Designing a minibinder against a bacterial transferase

The target was a bacterial transferase, or possibly one domain of it. Its site lay near the N-terminus, where a largely hydrophobic helix runs beside a short strand.

Target sequence: MVGIFYKIYQFLYILSLKITKGSSFVFNGKISSSGFFKIEIAKNAKLTIRGNITLKSGTIIGVRKNAQLTIDDGCFFNRNCSIICREEITIGKNCLFGESVKIYDNDHKLLAGKIYKDEYITSSIVIEDECWIANDVNILKGSYIPKNTVVGAMSLVNKRLEQSGIYAGIPAVFKRAI

The starting binder had 74 residues and approached the site with two strands and two helices.

Starting sequence: DVETLIFSFRGPDGNEFEFSLELPGNTPRSIAEAILRAAARSGPEARRIIEFQARLFARLFGVDYEAARRRVEQ

Structure prediction before any mutation:
């Protein structure tokens, strides 16, 4: 019984996004989920999902004003992930994201000893195909993760990773080839 | 440029079924008609469930369900 209401809710939610967001929500395929997830698409933003993905409960995708987020086929986002895009985030095919992974291409602006709550500094994020991002990893602005890369639990990625392999730590550093 | 969404539901007997929804547009009317076309392509059990979804959708988005049904049946 509970699962049927869930499916009805998800069905109507996705169709309402198609109606209200039009060309800003480009999606063909299936979103699999066993829980509530949230998709926010702001003015002049674009969310493109290319194929089938999984969004487990508590996961939030927010595409802010003028931003573009692309998620390719086969991606799996476990519970309580957060993707907040203010410029551009591109995620390749068949990526696995553990619980509570955070992906932010933005920070609040800091200037002359002040924190600007309504201004942001951004830098694009690219995650290539077939990456495994373990639980509680933070991926911050300007990150590049090459294909077939594993990022160990609780790590921080805040720069371009130069080669495929296993990374871990704060900040994440190369550990070994797979 | 026809967008295709894939949905799944659990039937009364516990079986899962999937259906595809081919959207030529994103207006409430065009979506209601797409749901009904998907129902027409389905077996009796799945059809009944998908038609129920079409009625629910039409009610929530202000679509004349019977007009949409007649248009699809033509």
């Amino acid at each position: 019984m509970v699962g049927i209401f869930y499916k009805i809710y998800q069905f109507l939610y996705i169709l309402s996004l198609k109606i209200t967001k039009g060309s800003s929500f480009v999606f063909n395929g299936k979103i699999s989920s066993s829980g509530f997830f949230k998709i926010e698409i702001a003015k002049n933003a674009k969310l493109t999902i290319r194929g089938n993905i999984t969004l487990k409960s508590g996961t939030i995708i927010g595409v802010r004003k003028n931003a573009q987020l692309t998620i390719d086929d086969g991606c799996f986002f476990n519970r309580n992930c957060s993707i907040i895009c203010r410029e551009e985030i591109t995620i390749g095919k068949n990526c696995l994201f553990g619980e509570s992974v955070k992906i932010y291409d933005n920070d609040h602006k800091l200037l002359a000893g002040k924190i600007y709550k309504d201004e942001y500094i951004t830098s694009s994020i690219v995650i290539e195909d077939e990456c495994w991002i373990a639980n509680d990893v933070n991926i911050l602005k300007g990150s590049y993760i090459p294909k077939n890369t594993v990022v160990g639990a609780m790590s921080l990625v805040n720069k371009r990773l130069e080669q495929s392999g296993i990374y871990a730590g704060i900040p994440a550093v190369f550990k070994r080839a797979i | 440029d026809v967008e295709t969404l894939i949905f799944s539901f659990r039937g009364p007997d516990g079986n899962e079924f999937e259906f595809s929804l081919e959207l030529p547009g994103n207006t409430p009317r065009s979506i209601a008609e797409a749901i009904l076309r998907a129902a027409a392509r389905s077996g009796p059990e799945a059809r009944r469930i998908i038609e129920f979804q079409a009625r629910l959708f039409a009610r929530l988005f202000g679509v004349d369900y019977e007009a949409a049904r007649r248009r699809v049946e033509q």

All structures and outcomes were computed rather than measured, with each change judged by how a structure prediction model scored the interface. Each variant was made from, and compared with, the best design so far, called the template. Replacements always refer to the binder.

The first variant changed arginine 10 to glutamate, and predicted affinity fell sharply. The model could no longer place the binder reliably. Arg10, on the first strand, had only grazed target Ile4, so its contacts did not explain the cost of reversing its charge.

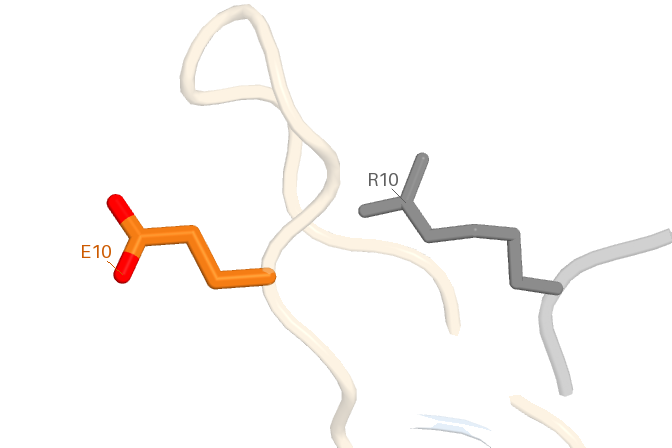
Arginine 10 to glutamate, overlaid on the template's pose with the old side chain gray and the new one orange; target residues, blue in the close-ups, are too distant to appear here. The close-ups each come from a single predicted structure, whose polar contacts are dashed; a bond that most other predictions lack is treated as absent in the text.

With serine 8 to alanine, arginine 10 to methionine and asparagine 26 to alanine, the design scored far below the template, and its position became uncertain. Ser8 had hydrogen-bonded to target Lys7, which alanine's side chain cannot do, and loop residue Asn26 had rested against target Lys18. Any of the replacements could have contributed.

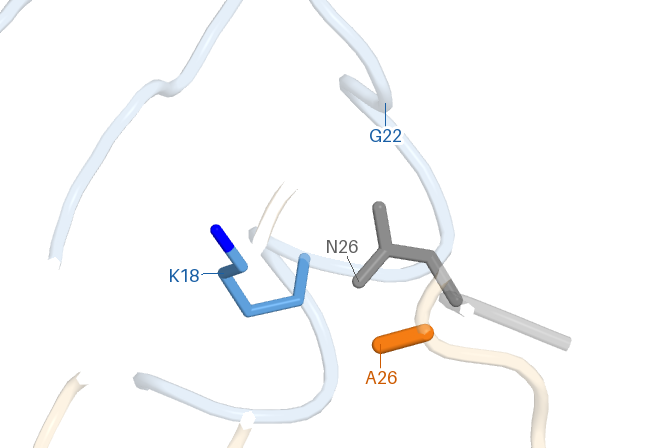
Asparagine 26 to alanine, overlaid on the template's pose, with target Lys18 and Gly22.

Changing serine 42 to histidine made the modelled interface deteriorate severely, leaving no dependable binding mode. This loop residue had made no consistent contact with the target, so the contacts offered no explanation.

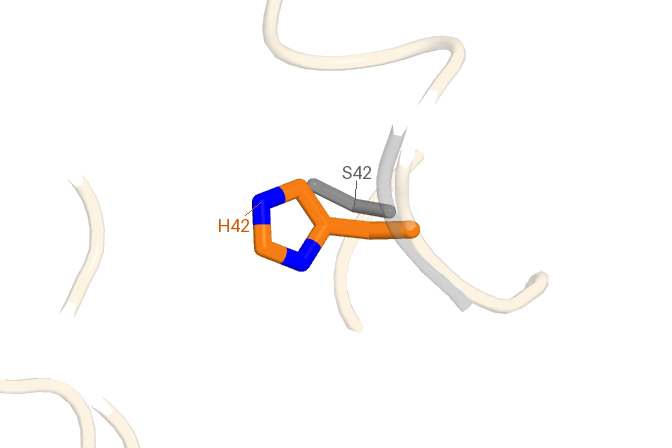
Serine 42 to histidine, overlaid on the template's pose, with no target residue near enough to show.

Phenylalanine 9 to tryptophan was far inferior by the score. Phe9 had projected from the first strand against Lys7, Ile8 and Phe11 of the target helix. The variant had no well-defined placement, perhaps because the larger ring did not fit there.

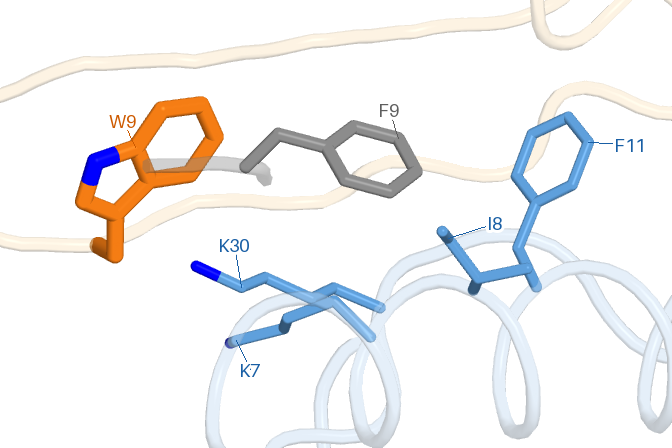
Phenylalanine 9 to tryptophan, overlaid on the template's pose, with target Lys7, Ile8, Phe11 and Lys30.

Predicted affinity was much lower with phenylalanine 7 to asparagine, phenylalanine 9 to asparagine and isoleucine 31 to valine, and the docking was unreliable. Both rings had touched target Phe11, while Ile31, in the first helix, had met target Leu15 and Ile19. Small polar amides are poor partners for such a greasy surface, a plausible but unisolated cause.

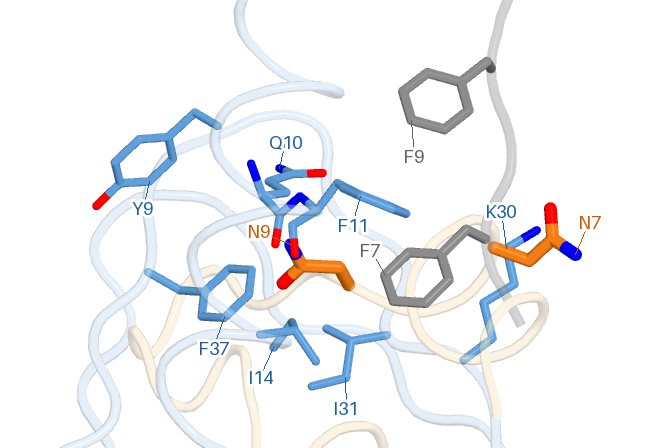
Phenylalanines 7 and 9 to asparagine, overlaid on the template's pose, with target residues including Phe11, Ile14 and Lys30.

A variant combining threonine 4 to leucine, phenylalanine 7 to leucine and glutamine 53 to leucine scored below the template. Position 4 kept its backbone hydrogen bonds to target Asn28 and Gly29. Leu7 still touched target Phe11 but traded Ile14 for Lys7, and position 53, in the second helix, traded target Ile8 for Leu12. Binder Leu21 also lost target Leu15, so looser coverage of the helix may have been responsible.

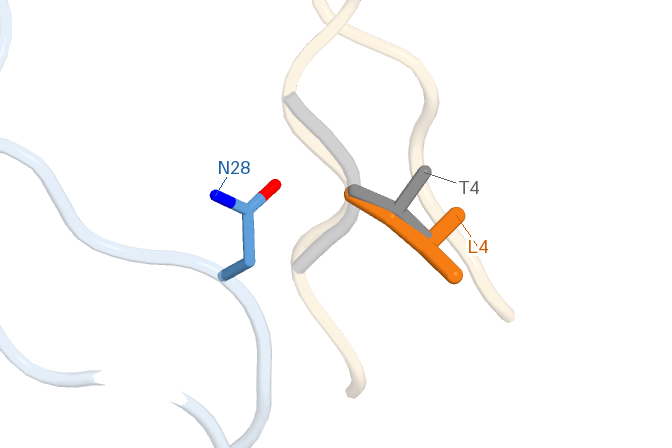
Threonine 4 to leucine, with target Asn28.

After glycine 11 to aspartate, asparagine 26 to serine and phenylalanine 57 to tyrosine, predicted affinity fell steeply and the model found no convincing arrangement. Gly11 had lacked any stable contact, whereas Phe57, in the second helix, had lain against target Leu12, Leu15 and Ile19. Burying a hydroxyl there could be costly, although the other replacements could also have mattered.

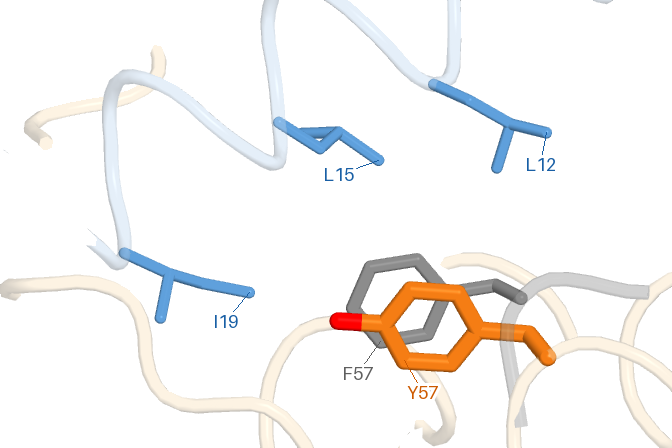
Phenylalanine 57 to tyrosine, overlaid on the template's pose, with target Leu12, Leu15 and Ile19.

With phenylalanine 9 to methionine, the modelled interface improved greatly, and the variant became the template. Met9 retained target Phe11 but gave up the ring's contacts with Lys7 and Ile8, while binder Glu3 gained a hydrogen bond to the backbone of target Phe27. Given the tryptophan result, a slimmer, flexible hydrophobic side chain may have let the strand settle more comfortably.

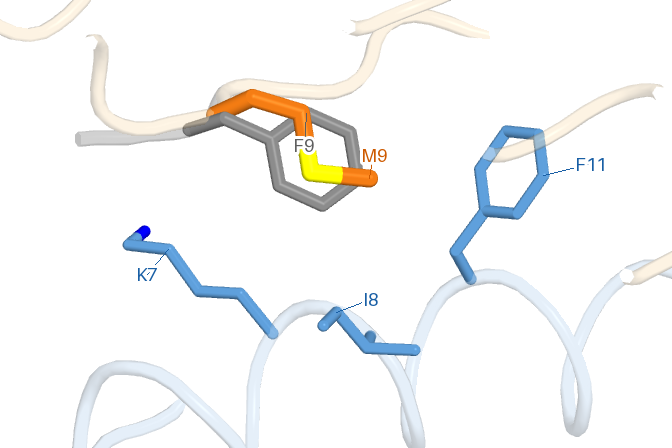
Phenylalanine 9 to methionine, with target Lys7, Ile8 and Phe11.

Glutamate 18 to alanine, proline 28 to glycine and isoleucine 31 to valine together scored far below this template and left the binder's location unresolved. Glu18, on the second strand, had formed a salt bridge with target Lys30. Pro28 and Ile31 had both touched target Ile19 from the first helix. The variant thus removed a charge and trimmed nonpolar surface at once, and the effects could not be separated.

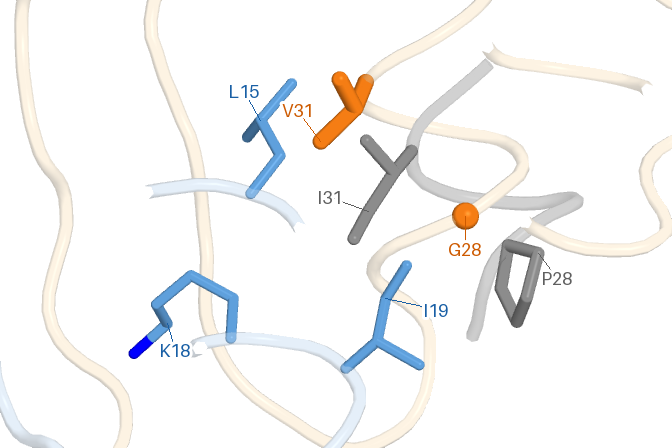
Isoleucine 31 to valine and proline 28 to glycine, overlaid on the template's pose, with target Leu15, Lys18 and Ile19.

Predicted affinity rose with aspartate 1 to serine, arginine 10 to glutamate and leucine 23 to asparagine, and all were carried forward. Position 1 stayed clear of the target, loop position 23 let go of target Lys18, and Glu10 only brushed target Ile4 and Lys7. Elsewhere, binder Glu16 gained a salt bridge to Lys7, Ser8 moved its hydrogen bond from Lys7 to target Lys30, and Glu3 lost its contacts with target Phe27 and Asn28. Since Glu10 alone had been very unfavorable in the starting design, its effect apparently depended on the surrounding sequence.

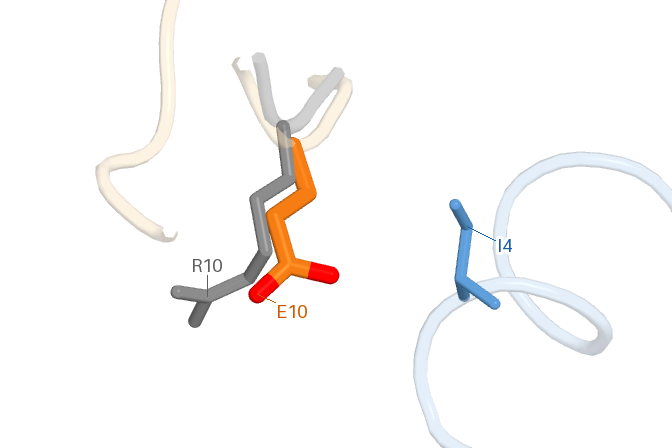
Arginine 10 to glutamate, with target Ile4.

The variant with serine 8 to aspartate and glutamine 53 to leucine was superior by the score and became the next template. Asp8 turned the hydrogen bond with target Lys30 into a salt bridge, and Leu53 reached target Ile8 as well as Phe11. Binder Glu10 gained a hydrogen bond to the backbone of target Ile4, while Met9 lost Phe11. Both new side chains suited their surroundings, but neither was tested alone, and Leu53 had also appeared in an inferior combination.

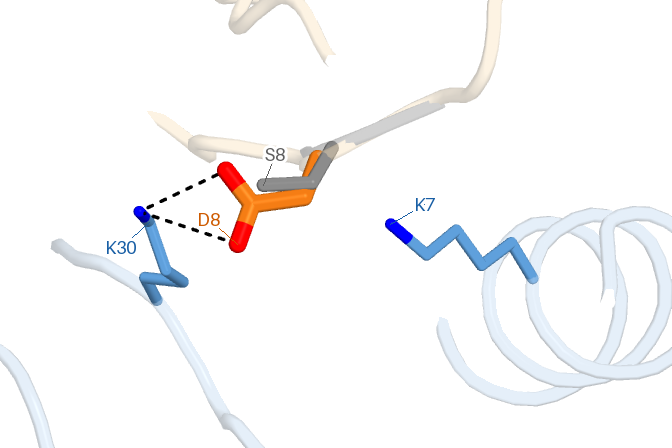
Serine 8 to aspartate, with target Lys7 and Lys30.

The modelled interface deteriorated greatly with threonine 4 to isoleucine, leucine 5 to aspartate and glutamate 18 to glutamine. Position 4 lost its backbone bonds to target Asn28 and Gly29, and position 5 kept target Phe27 but lost Lys18. Neutral Gln18 no longer paired with target Lys30. Binder Phe7, Asp8 and Glu16 also shed contacts, suggesting that both strands had loosened.

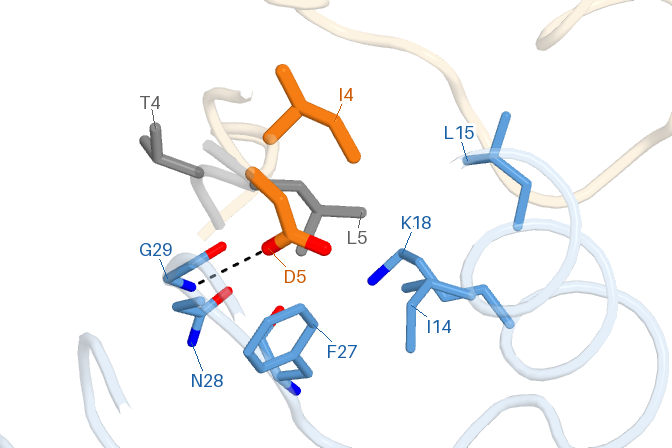
Leucine 5 to aspartate and threonine 4 to isoleucine, with target residues including Lys18, Phe27, Asn28 and Gly29.

Glutamate 3 to arginine with threonine 4 to serine left predicted affinity about level, and the template was kept. Arg3, in the N-terminal loop, lay against target Asn28 in place of the salt bridge to target Lys18, and binder Asn26 lost its hydrogen bond to that lysine. Ser4 lost the bond to Asn28 but preserved the backbone pairing with target Gly29, which may have been the more important link.

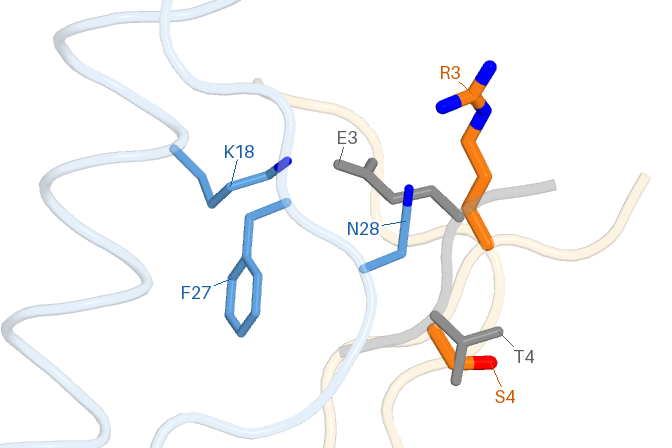
Threonine 4 to serine and glutamate 3 to arginine, with target Lys18, Phe27 and Asn28.

Leucine 5 to isoleucine scored much the same as the template and was not adopted. Both side chains touched target Lys18 and Phe27, so this strand position seemed to accept either aliphatic shape.

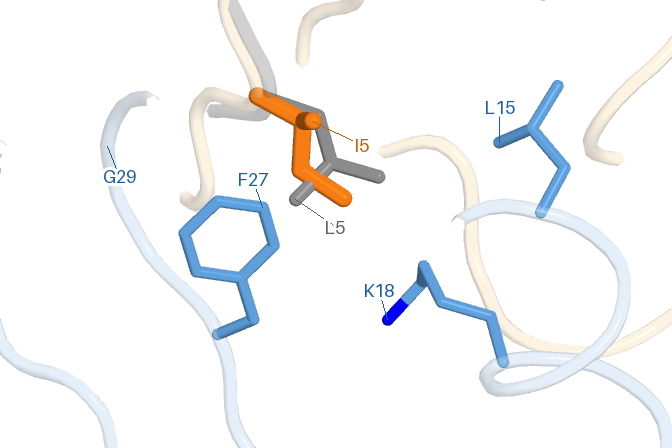
Leucine 5 to isoleucine, with target Leu15, Lys18, Phe27 and Gly29.

For proline 12 to aspartate, asparagine 26 to threonine and leucine 53 to phenylalanine, predicted affinity was lower. Loop position 12 remained out of contact. Thr26 kept target Gly22 but lost Lys18, and Phe53 met the same target residues as leucine had. Binder Met9 and Glu10 lost their packing against target Ile8 and Ile4, respectively. The bulkier ring or the loss of proline might have shifted the first strand.

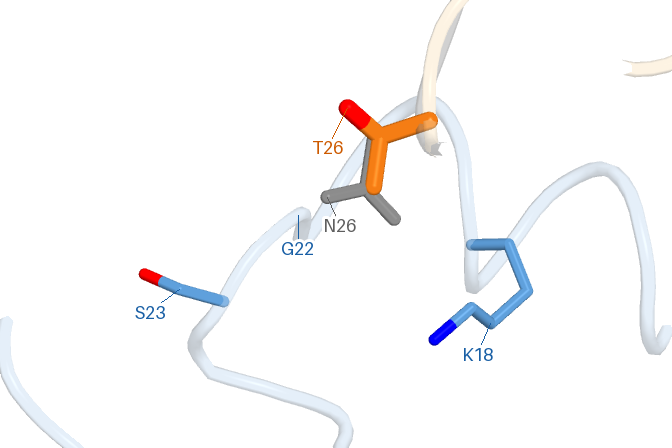
Asparagine 26 to threonine, with target Lys18, Gly22 and Ser23.

The modelled interface was essentially unchanged by glutamate 10 to arginine, leucine 53 to methionine and leucine 56 to isoleucine, so the template stayed. Arg10 hydrogen-bonded to the backbone of target Val2 instead of Ile4, and Met53 kept target Ile8 and Phe11. Ile56 made only glancing contact with target Leu12 and Ile8, and binder Glu16 lost its salt bridge to target Lys7. In this combination, position 10 did not need to be acidic.

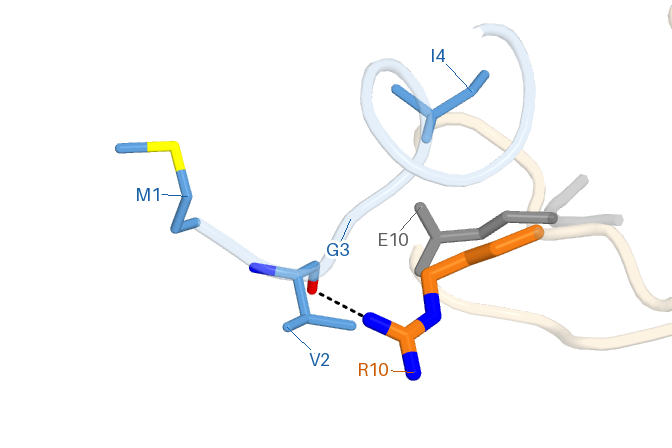
Glutamate 10 to arginine, with target Met1, Val2, Gly3 and Ile4.

Glutamate 3 to aspartate made no appreciable difference to predicted affinity and was not retained. The shorter acid touched target Asn28 rather than pairing with target Lys18, and binder Asn26 again lost its hydrogen bond. These polar links to Lys18 appeared dispensable.

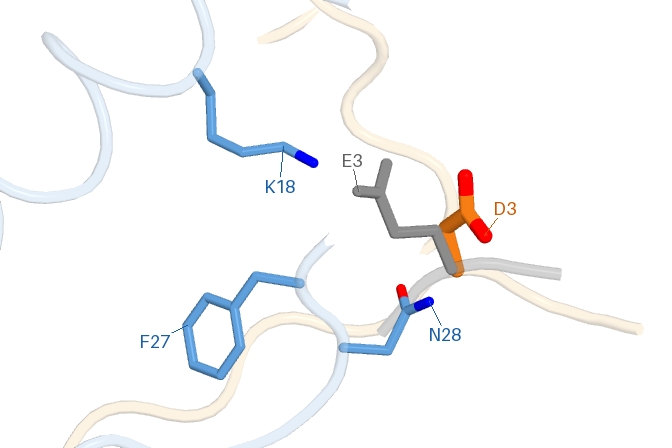
Glutamate 3 to aspartate, with target Lys18, Phe27 and Asn28.

The best design overall was the template that introduced Asp8 and Leu53, having inherited Ser1, Met9, Glu10 and Asn23. It scored far above the start, and its interface was predicted with confidence.

Final sequence: SVETLIFDMEGPDGNEFEFSLENPGNTPRSIAEAILRAAARSGPEARRIIEFLARLFARLFGVDYEAARRRVEQ

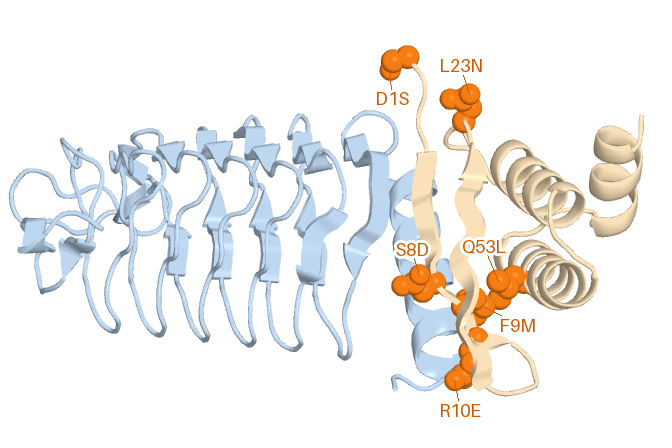
The final complex, with the target pale blue, the binder pale orange and side chains that differ from the start as orange spheres.

The predictions favored a binder that paired its backbone with target Gly29 through positions 4 and 6 and covered the target helix with hydrophobic side chains. Binder Phe7, Phe19, Ile35 and Leu53 surrounded target Phe11, while Leu21, Pro28, Ile31, Leu56, Phe57, Leu60 and Phe61 covered the stretch from Leu12 to Ile19, though none of these was varied alone. The clearest preference was for methionine over an aromatic ring at position 9. Leucine or isoleucine served at position 5, and leucine or methionine at 53. Acids at 8 and 18 complemented target Lys30, whereas the salt bridges to Lys7 and Lys18 seemed optional.

The predictions argued against tryptophan at position 9 and histidine at 42. Less certainly, because these changes came in combinations, they also disfavored polar groups at 5, 7, 9 and 57, trimming positions 28 and 31, and removing the charge at 18.